# Fitting a minibinder to a YlxR domain

The surface that concerns us lies on a YlxR domain-containing protein from Streptomyces. It spans strands, loops and a little helix, and offers positively charged arginines, hydrophobic side chains and exposed backbone. Our 64-residue minibinder began by covering it mainly with its first helix.

Here is the target: MLSMRCVNCAGTVQDFRRLTDAEKTYVAGQKPKHTRLGAYYRCSREGCLRFQRLGNHKDGGSFPKPETKAPGKDSELEAKAKG

And here is the starting binder: PKLRLDVDDEEMYDIIVSFAENDQTERDFRNFLRENGMSEKQIRKYTRDFEIAKEYVKELRAQG

In silico complex, binder last:
Amino acid sequence: MLSMRCVNCAGTVQDFRRLTDAEKTYVAGQKPKHTRLGAYYRCSREGCLRFQRLGNHKDGGSFPKPETKAPGKDSELEAKAKG
Amino acid sequence: PKLRLDVDDEEMYDIIVSFAENDQTERDFRNFLRENGMSEKQIRKYTRDFEIAKEYVKELRAQG
């Protein structure tokens, strides 16, 4: 467990853990070939989806949300209202 | 590929190598370790490994 600032948690300090094999597979699809996947850690805050490279918080992303009855219409409505 | 470092902790290996790969300063590296509760003795020990990792990264980049 490593403490670092989480981009998805408003820059607050959170505990990060090593990725599982499944999580590494996902990150491998998001990064260039030969990327060292051990460099990425995941925020352990309940419900957080953030992964970040150690030493470079700008190099990271979010895992896909678990499947739920998500309000996709609300997101579409917001985009339309802006457009 | 894995660097030739004699570090017995996977988390420490990940920290050392990733900070070196991202061109982080020794100050930022030491601060990160301090924020994670390491003693100054441990920080001095791992800083030597960090410097080795930085030199290795330079060599890899020079080879292309």
């Amino acid at each position: 467990m490593l403490s670092m600032r989480c981009v998805n948690c408003a820059g607050t300090v959170q505990d990060f853990r090593r990725l599982t094999d499944a999580e590494k597979t996902y990150v491998a699809g998001q990064k260039p070939k030969h990327t060292r996947l051990g460099a990425y850690y995941r925020c352990s805050r309940e419900g957080c989806l953030r992964f970040q490279r150690l030493g470079n918080h700008k190099d990271g992303g979010s895992f896909p949300k678990p499947e739920t009855k998500a309000p996709g219409k609300d997101s579409e409505l917001e985009a339309k209202a802006k457009g | 590929p894995k660097l030739r470092l004699d570090v017995d902790d996977e988390e420490m290996y990940d920290i050392i190598v990733s900070f070196a790969e991202n061109d982080q300063t020794e100050r930022d590296f030491r601060n990160f370790l301090r924020e994670n509760g390491m003693s100054e003795k441990q920080i001095r020990k791992y800083t030597r490994d960090f410097e080795i990792a930085k030199e290795y990264v330079k060599e890899l980049r020079a080879q292309g």

Every structure and outcome here was computed, with no affinity measurements behind it.

## Trial 1: E11R and V17Y

We begin with E11R and V17Y, in the first helix. Binder Glu11 hydrogen-bonded to the target's Met1 backbone and lay against Met1, Leu2 and Tyr41, while binder Val17 touched target Arg36. The pair badly underperformed the starting design in silico, with no reliable placement. Charge reversal or added bulk could have been responsible.

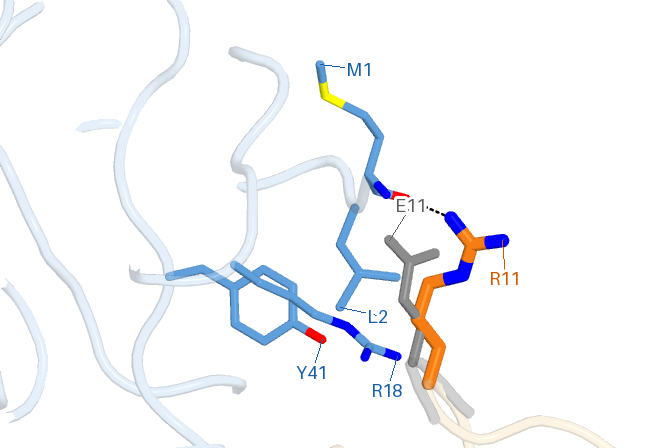
E11R, with the old side chain gray, the new one orange, and target Met1, Leu2, Arg18 and Tyr41 blue. Dashes in these pictures mark polar contacts in a single prediction; only those that persist from model to model count as bonds in the text.

## Trial 2: E10D and D14L

E10D and D14L altered two acids on that helix. Binder Glu10 formed a salt bridge with target Arg18; binder Asp14 formed one with target Arg36 and hydrogen-bonded to Tyr41. The edits were predicted to be strongly deleterious, leaving the binding mode uncertain. Shortening one acid and removing the other may have disrupted the charge pairing.

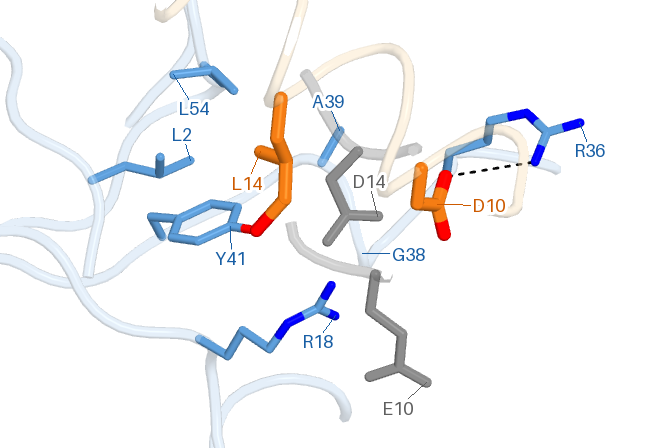
E10D and D14L, with target residues including Arg18, Arg36 and Tyr41.

## Trial 3: N22S and F32Y

Next came N22S and F32Y. Binder Asn22 hydrogen-bonded to the target's Leu54 backbone and Asn56; Phe32, in the binder's second helix, grazed target Ser3 and Met4. In silico, this variant underperformed by a wide margin. No dependable pose emerged, perhaps because serine lacks asparagine's reach, though the tyrosine could also have mattered.

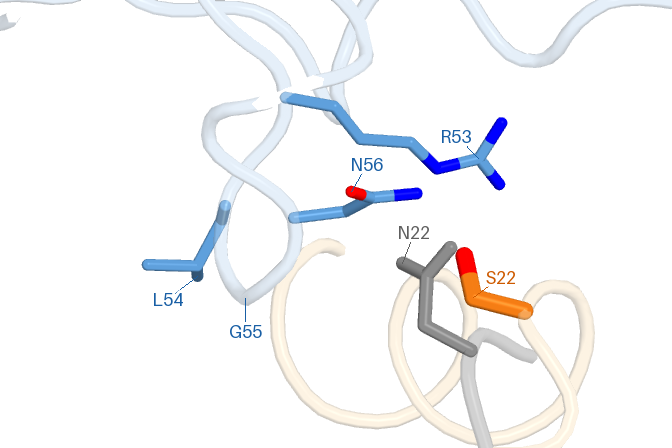
N22S, with target Arg53, Leu54, Gly55 and Asn56.

## Trial 4: E10F and D14S

E10F and D14S replaced the acids facing target Arg18 and Arg36 with a ring and a small hydroxyl side chain. A strongly deleterious effect was predicted, and the binder's position became unclear. As in trial 2, lost salt bridges were a plausible cause.

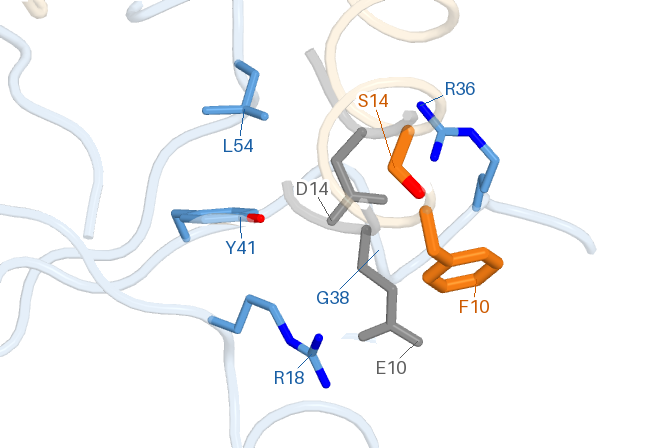
E10F and D14S laid onto the earlier pose, with target residues including Arg18 and Arg36.

## Trial 5: F19D and E21D

Further along the helix came F19D and E21D. Binder Phe19 rested on target Leu54 and Gly55, and binder Glu21 bridged target Arg36 and Arg53. The variant greatly underperformed in silico and could not be placed reliably. Aspartate probably made a poor substitute for a hydrophobic ring, and the shortened acid may have missed the arginines.

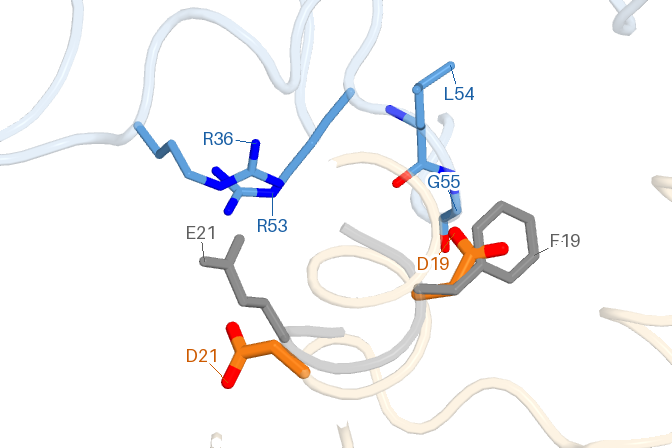
F19D and E21D laid onto the earlier pose, with target Arg36, Arg53, Leu54 and Gly55.

## Trial 6: Q24N and E35M

Now consider Q24N and E35M. The binder's loop residue Gln24 hydrogen-bonded to the backbone of target Gly55, while Glu35, in its second helix, had no steady partner. The pair was predicted to be beneficial and became the current lead.

Binder Asn24 kept that bond, and binder Met35 settled against target Ser3 and Val13. Elsewhere in the binder, Phe32 reached target Leu2, Glu11 moved its hydrogen bond from target Met1 to Tyr41, and Asp14 let go of that tyrosine. Methionine's nonpolar packing may have helped, but neither edit was tested alone.

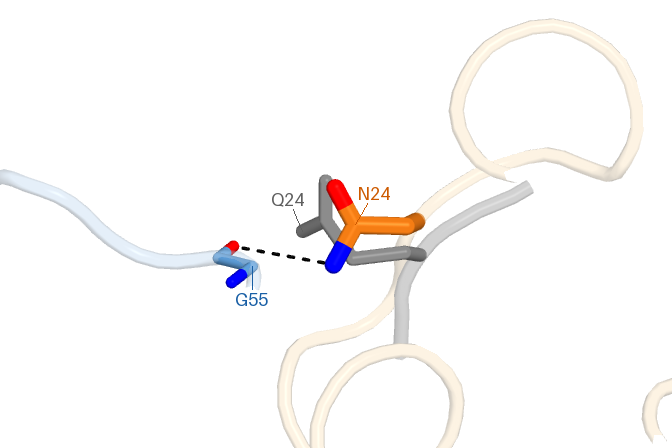
Q24N, with target Gly55.

## Trial 7: Y13E

Y13E replaced binder Tyr13, a first-helix residue without steady target contact. It underperformed the current lead in silico. The new glutamate only brushed target Arg36. Binder Asp8 and Ile15 gained target Arg18 and Leu54 respectively, while binder Glu11 lost target Leu2. These shifts offered no clear explanation.

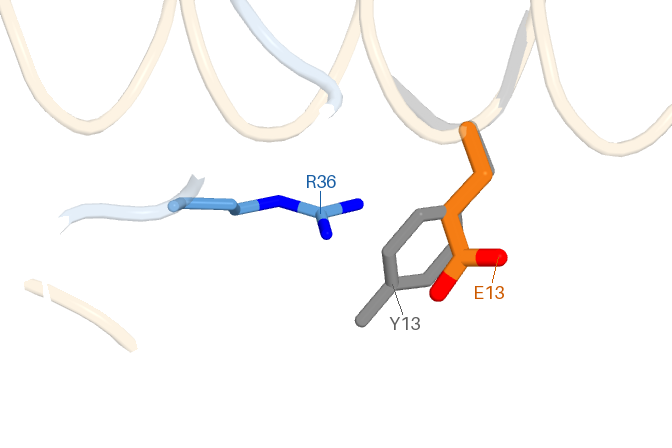
Y13E, with target Arg36.

## Trial 8: T47S

T47S removed a methyl group from binder Thr47, in the third helix, which made no lasting target contact. The edit was predicted to be neutral and was not kept. Serine found no partner either, which probably explains the indifference.

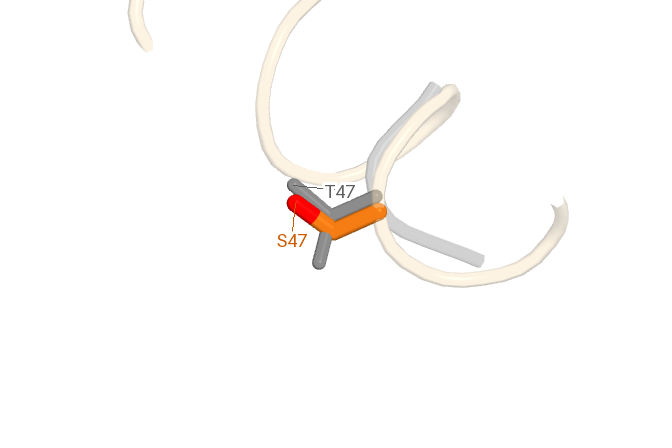
T47S, with no target residue close enough to draw.

## Trial 9: D23G

D23G removed the side chain of binder Asp23, a loop residue that also lacked a steady partner. It outperformed the current lead in silico and was carried forward.

Glycine itself made no steady contact. However, binder Glu11 returned its hydrogen bond from target Tyr41 to Met1, and binder Asp14 regained its bond to the tyrosine. Binder Ser18 and Asn22 lost bonds to target Leu54 and Asn56 respectively. Glycine's backbone freedom may have let the helix settle differently.

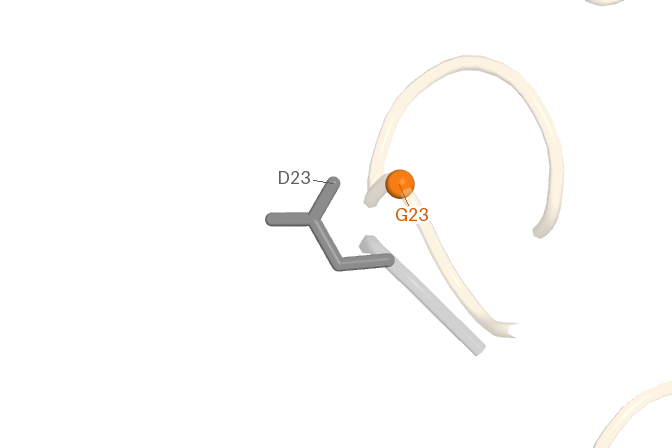
D23G, with no target residue within drawing range.

## Trial 10: F19N and N22Q

F19N and N22Q changed the binder's ring over target Leu54 and Gly55, and its amide bonded to target Arg53 and the Leu54 backbone. Together they were predicted to be highly deleterious, with no trustworthy arrangement of the complex. Lost aromatic packing or an overlong amide could explain this.

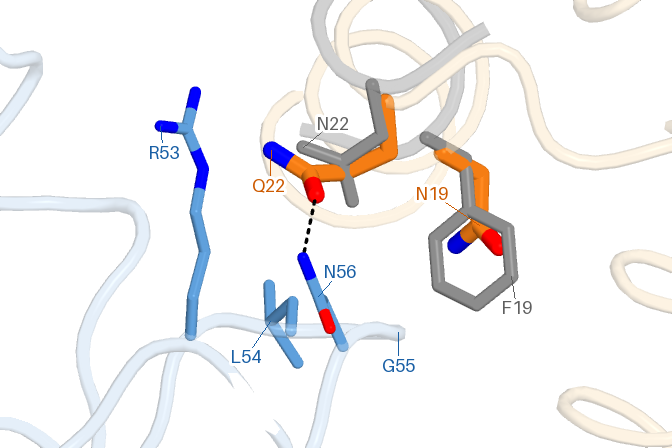
F19N and N22Q, with target Arg53, Leu54, Gly55 and Asn56.

## Trial 11: F19Y

What about F19Y, which added a hydroxyl to that same ring? It was predicted to be neutral, so the current lead stayed. Tyrosine still covered target Leu54 and Gly55, suggesting that the ring was what counted. Binder Asp14 gained a salt bridge to target Arg18, and binder Ser18 switched its hydrogen bond from target Arg36 to the Leu54 backbone.

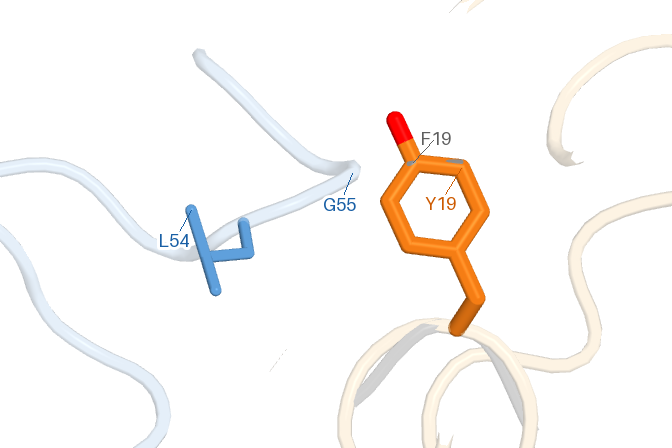
F19Y, with target Leu54 and Gly55.

## Trial 12: E11V and S18N

E11V and S18N came next. Binder Glu11 engaged target Met1, Leu2 and Tyr41; binder Ser18 bonded to target Arg36 and nestled against Ala39 and Leu54. The pair underperformed severely in silico.

Valine retained only target Leu2. Asparagine kept serine's packing but bonded to target Arg53 instead, and binder Asp14 traded target Arg36 for Arg18. A looser hold on either the target's N-terminus or its Arg36 may have been the cause.

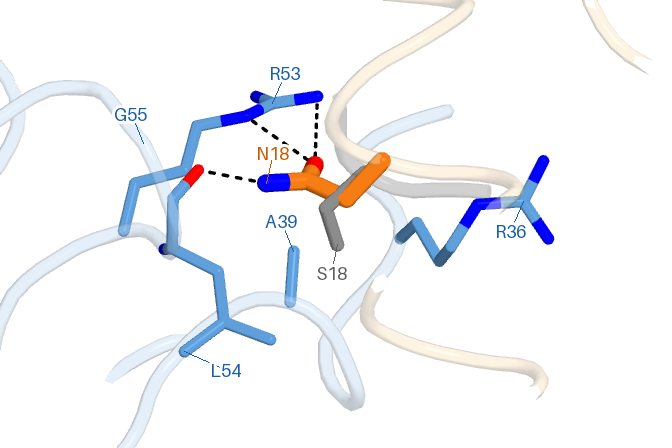
S18N, with target residues including Arg36, Ala39, Arg53 and Leu54.

## Trial 13: S18R and F32L

S18R enlarged that serine, and F32L replaced the binder ring skimming target Ser3, Met4 and Leu54. The predicted effect was strongly deleterious, and the docking was unresolved. A long cation beside target Arg36 and Arg53 might have been crowded and repelled, although leucine's share remained unknown.

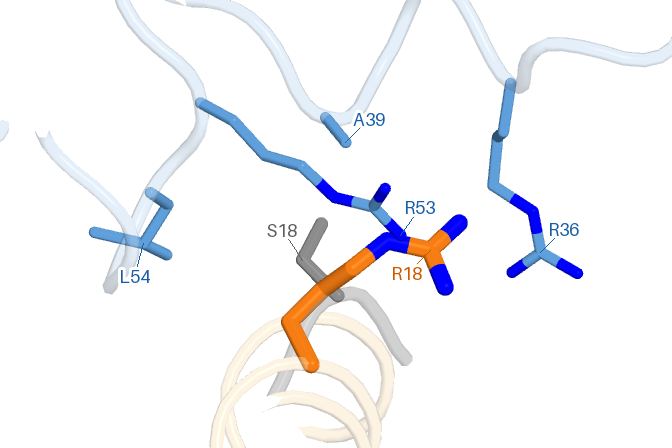
S18R, with target Arg36, Ala39, Arg53 and Leu54.

## Trial 14: I15W and F19Q

I15W and F19Q altered two hydrophobic contacts: binder Ile15 on target Leu2, and binder Phe19 on target Leu54 and Gly55. In silico the variant underperformed heavily, without a credible pose. Tryptophan may have been too large, or glutamine too polar to replace a ring.

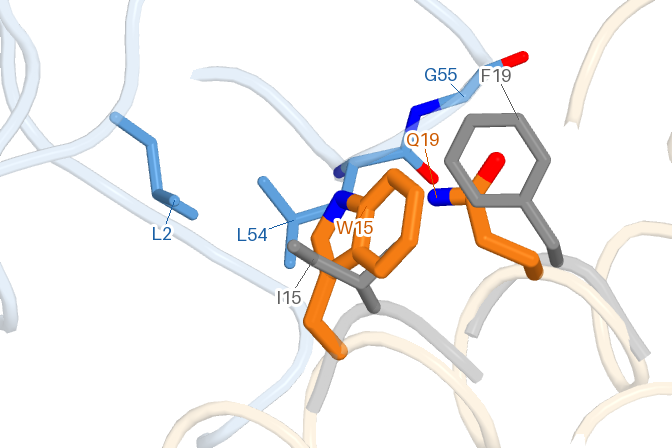
I15W and F19Q laid onto the earlier pose, with target Leu2, Leu54 and Gly55.

## Trial 15: E55A and E59R

E55A and E59R replaced two glutamates in the binder's third helix, neither in steady contact with the target. Predicted to be beneficial, both joined the current lead.

The new residues also stayed off the interface, yet binder Val7 met target Leu2, binder Asp8 paired with target Arg18, and binder Met35 reached target Met4. An indirect effect through overall charge or helix stability was possible, but the contacts did not establish one.

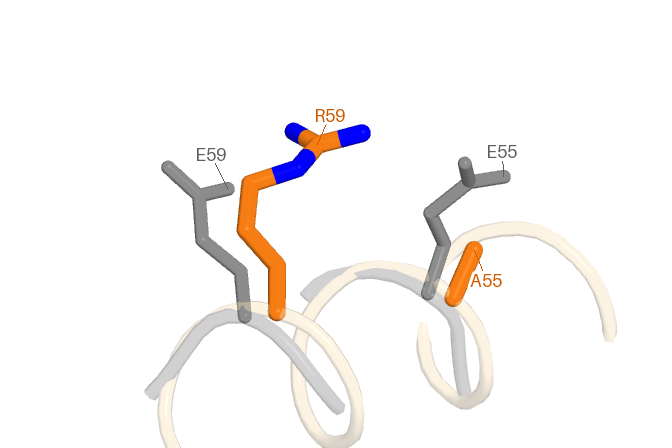
E55A and E59R, with no target residue near enough to show.

## Trial 16: Y13F and F32P

Then came Y13F and F32P. Binder Tyr13 by now lightly touched target Arg36, and binder Phe32 leaned on target Met4. The combination was predicted to be severely deleterious, with no convincing placement. Proline, which lacks a backbone amide hydrogen, may have distorted the second helix, though its effect was not isolated.

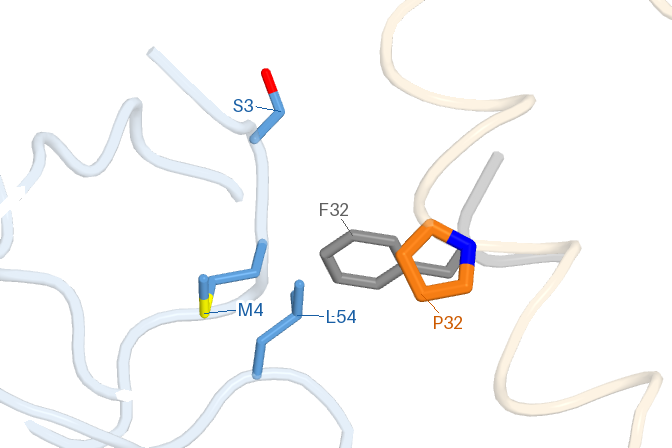
F32P, with target Ser3, Met4 and Leu54.

## Trial 17: E11R

E11R returned on its own. Binder Glu11 now had a salt bridge to target Arg18, alongside its contacts with Met1, Leu2 and Tyr41. The edit underperformed the current lead in silico.

Arginine kept the bond to the target's Met1 backbone and the Leu2 contact, but lost the rest, and the contacts gained in trial 15 vanished. Repulsion from target Arg18 was a likely contributor. The drop was milder than in trial 1, though that trial included V17Y and had a different parent.

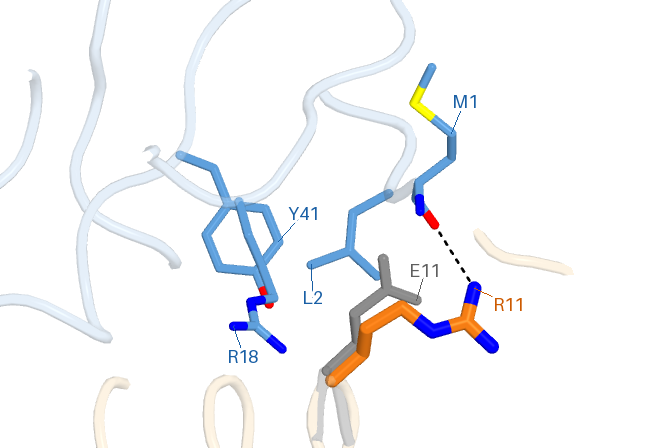
E11R, with target Met1, Leu2, Arg18 and Tyr41.

## What this target wants

The best design came from trial 15 and carried Q24N, E35M, D23G, E55A and E59R. It far outperformed the start in silico, with a confidently predicted interface.

Here is its sequence: PKLRLDVDDEEMYDIIVSFAENGNTERDFRNFLRMNGMSEKQIRKYTRDFEIAKAYVKRLRAQG

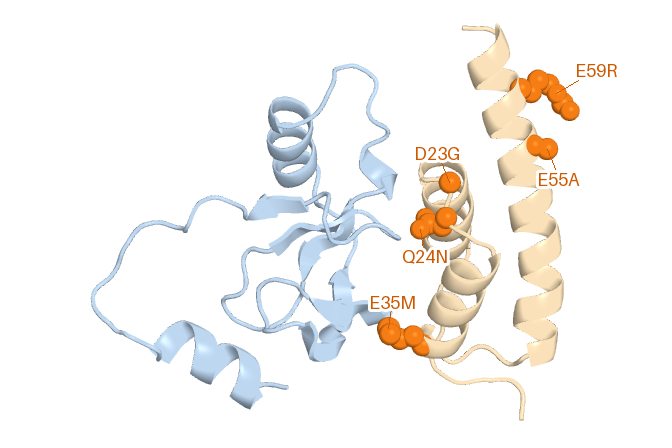
The final complex, with the target pale blue, the binder pale orange, and side chains differing from the start as orange spheres.

So what should we take away? The predictions favor acids at binder positions 8, 10, 11, 14 and 21, facing target Arg18, Arg36 and Arg53. Among those acids, they favor the binder's Ile15 against target Leu2, a small serine at 18, and phenylalanine or tyrosine at 19 over target Leu54 and Gly55.

Around that core, the preferred binder used asparagines at 22, 24 and 36 to hydrogen-bond to target backbone, and Phe32 and Met35 to pack around target Met4. It also had glycine at 23 and a less acidic third helix.

The predictions argue against removing or reversing the interface acids, placing glutamate at binder position 13, enlarging 18, swapping the ring at 19 for a nonaromatic polar group, or putting proline at 32. Most of those warnings came from paired edits, so the blame on any one residue remains an inference.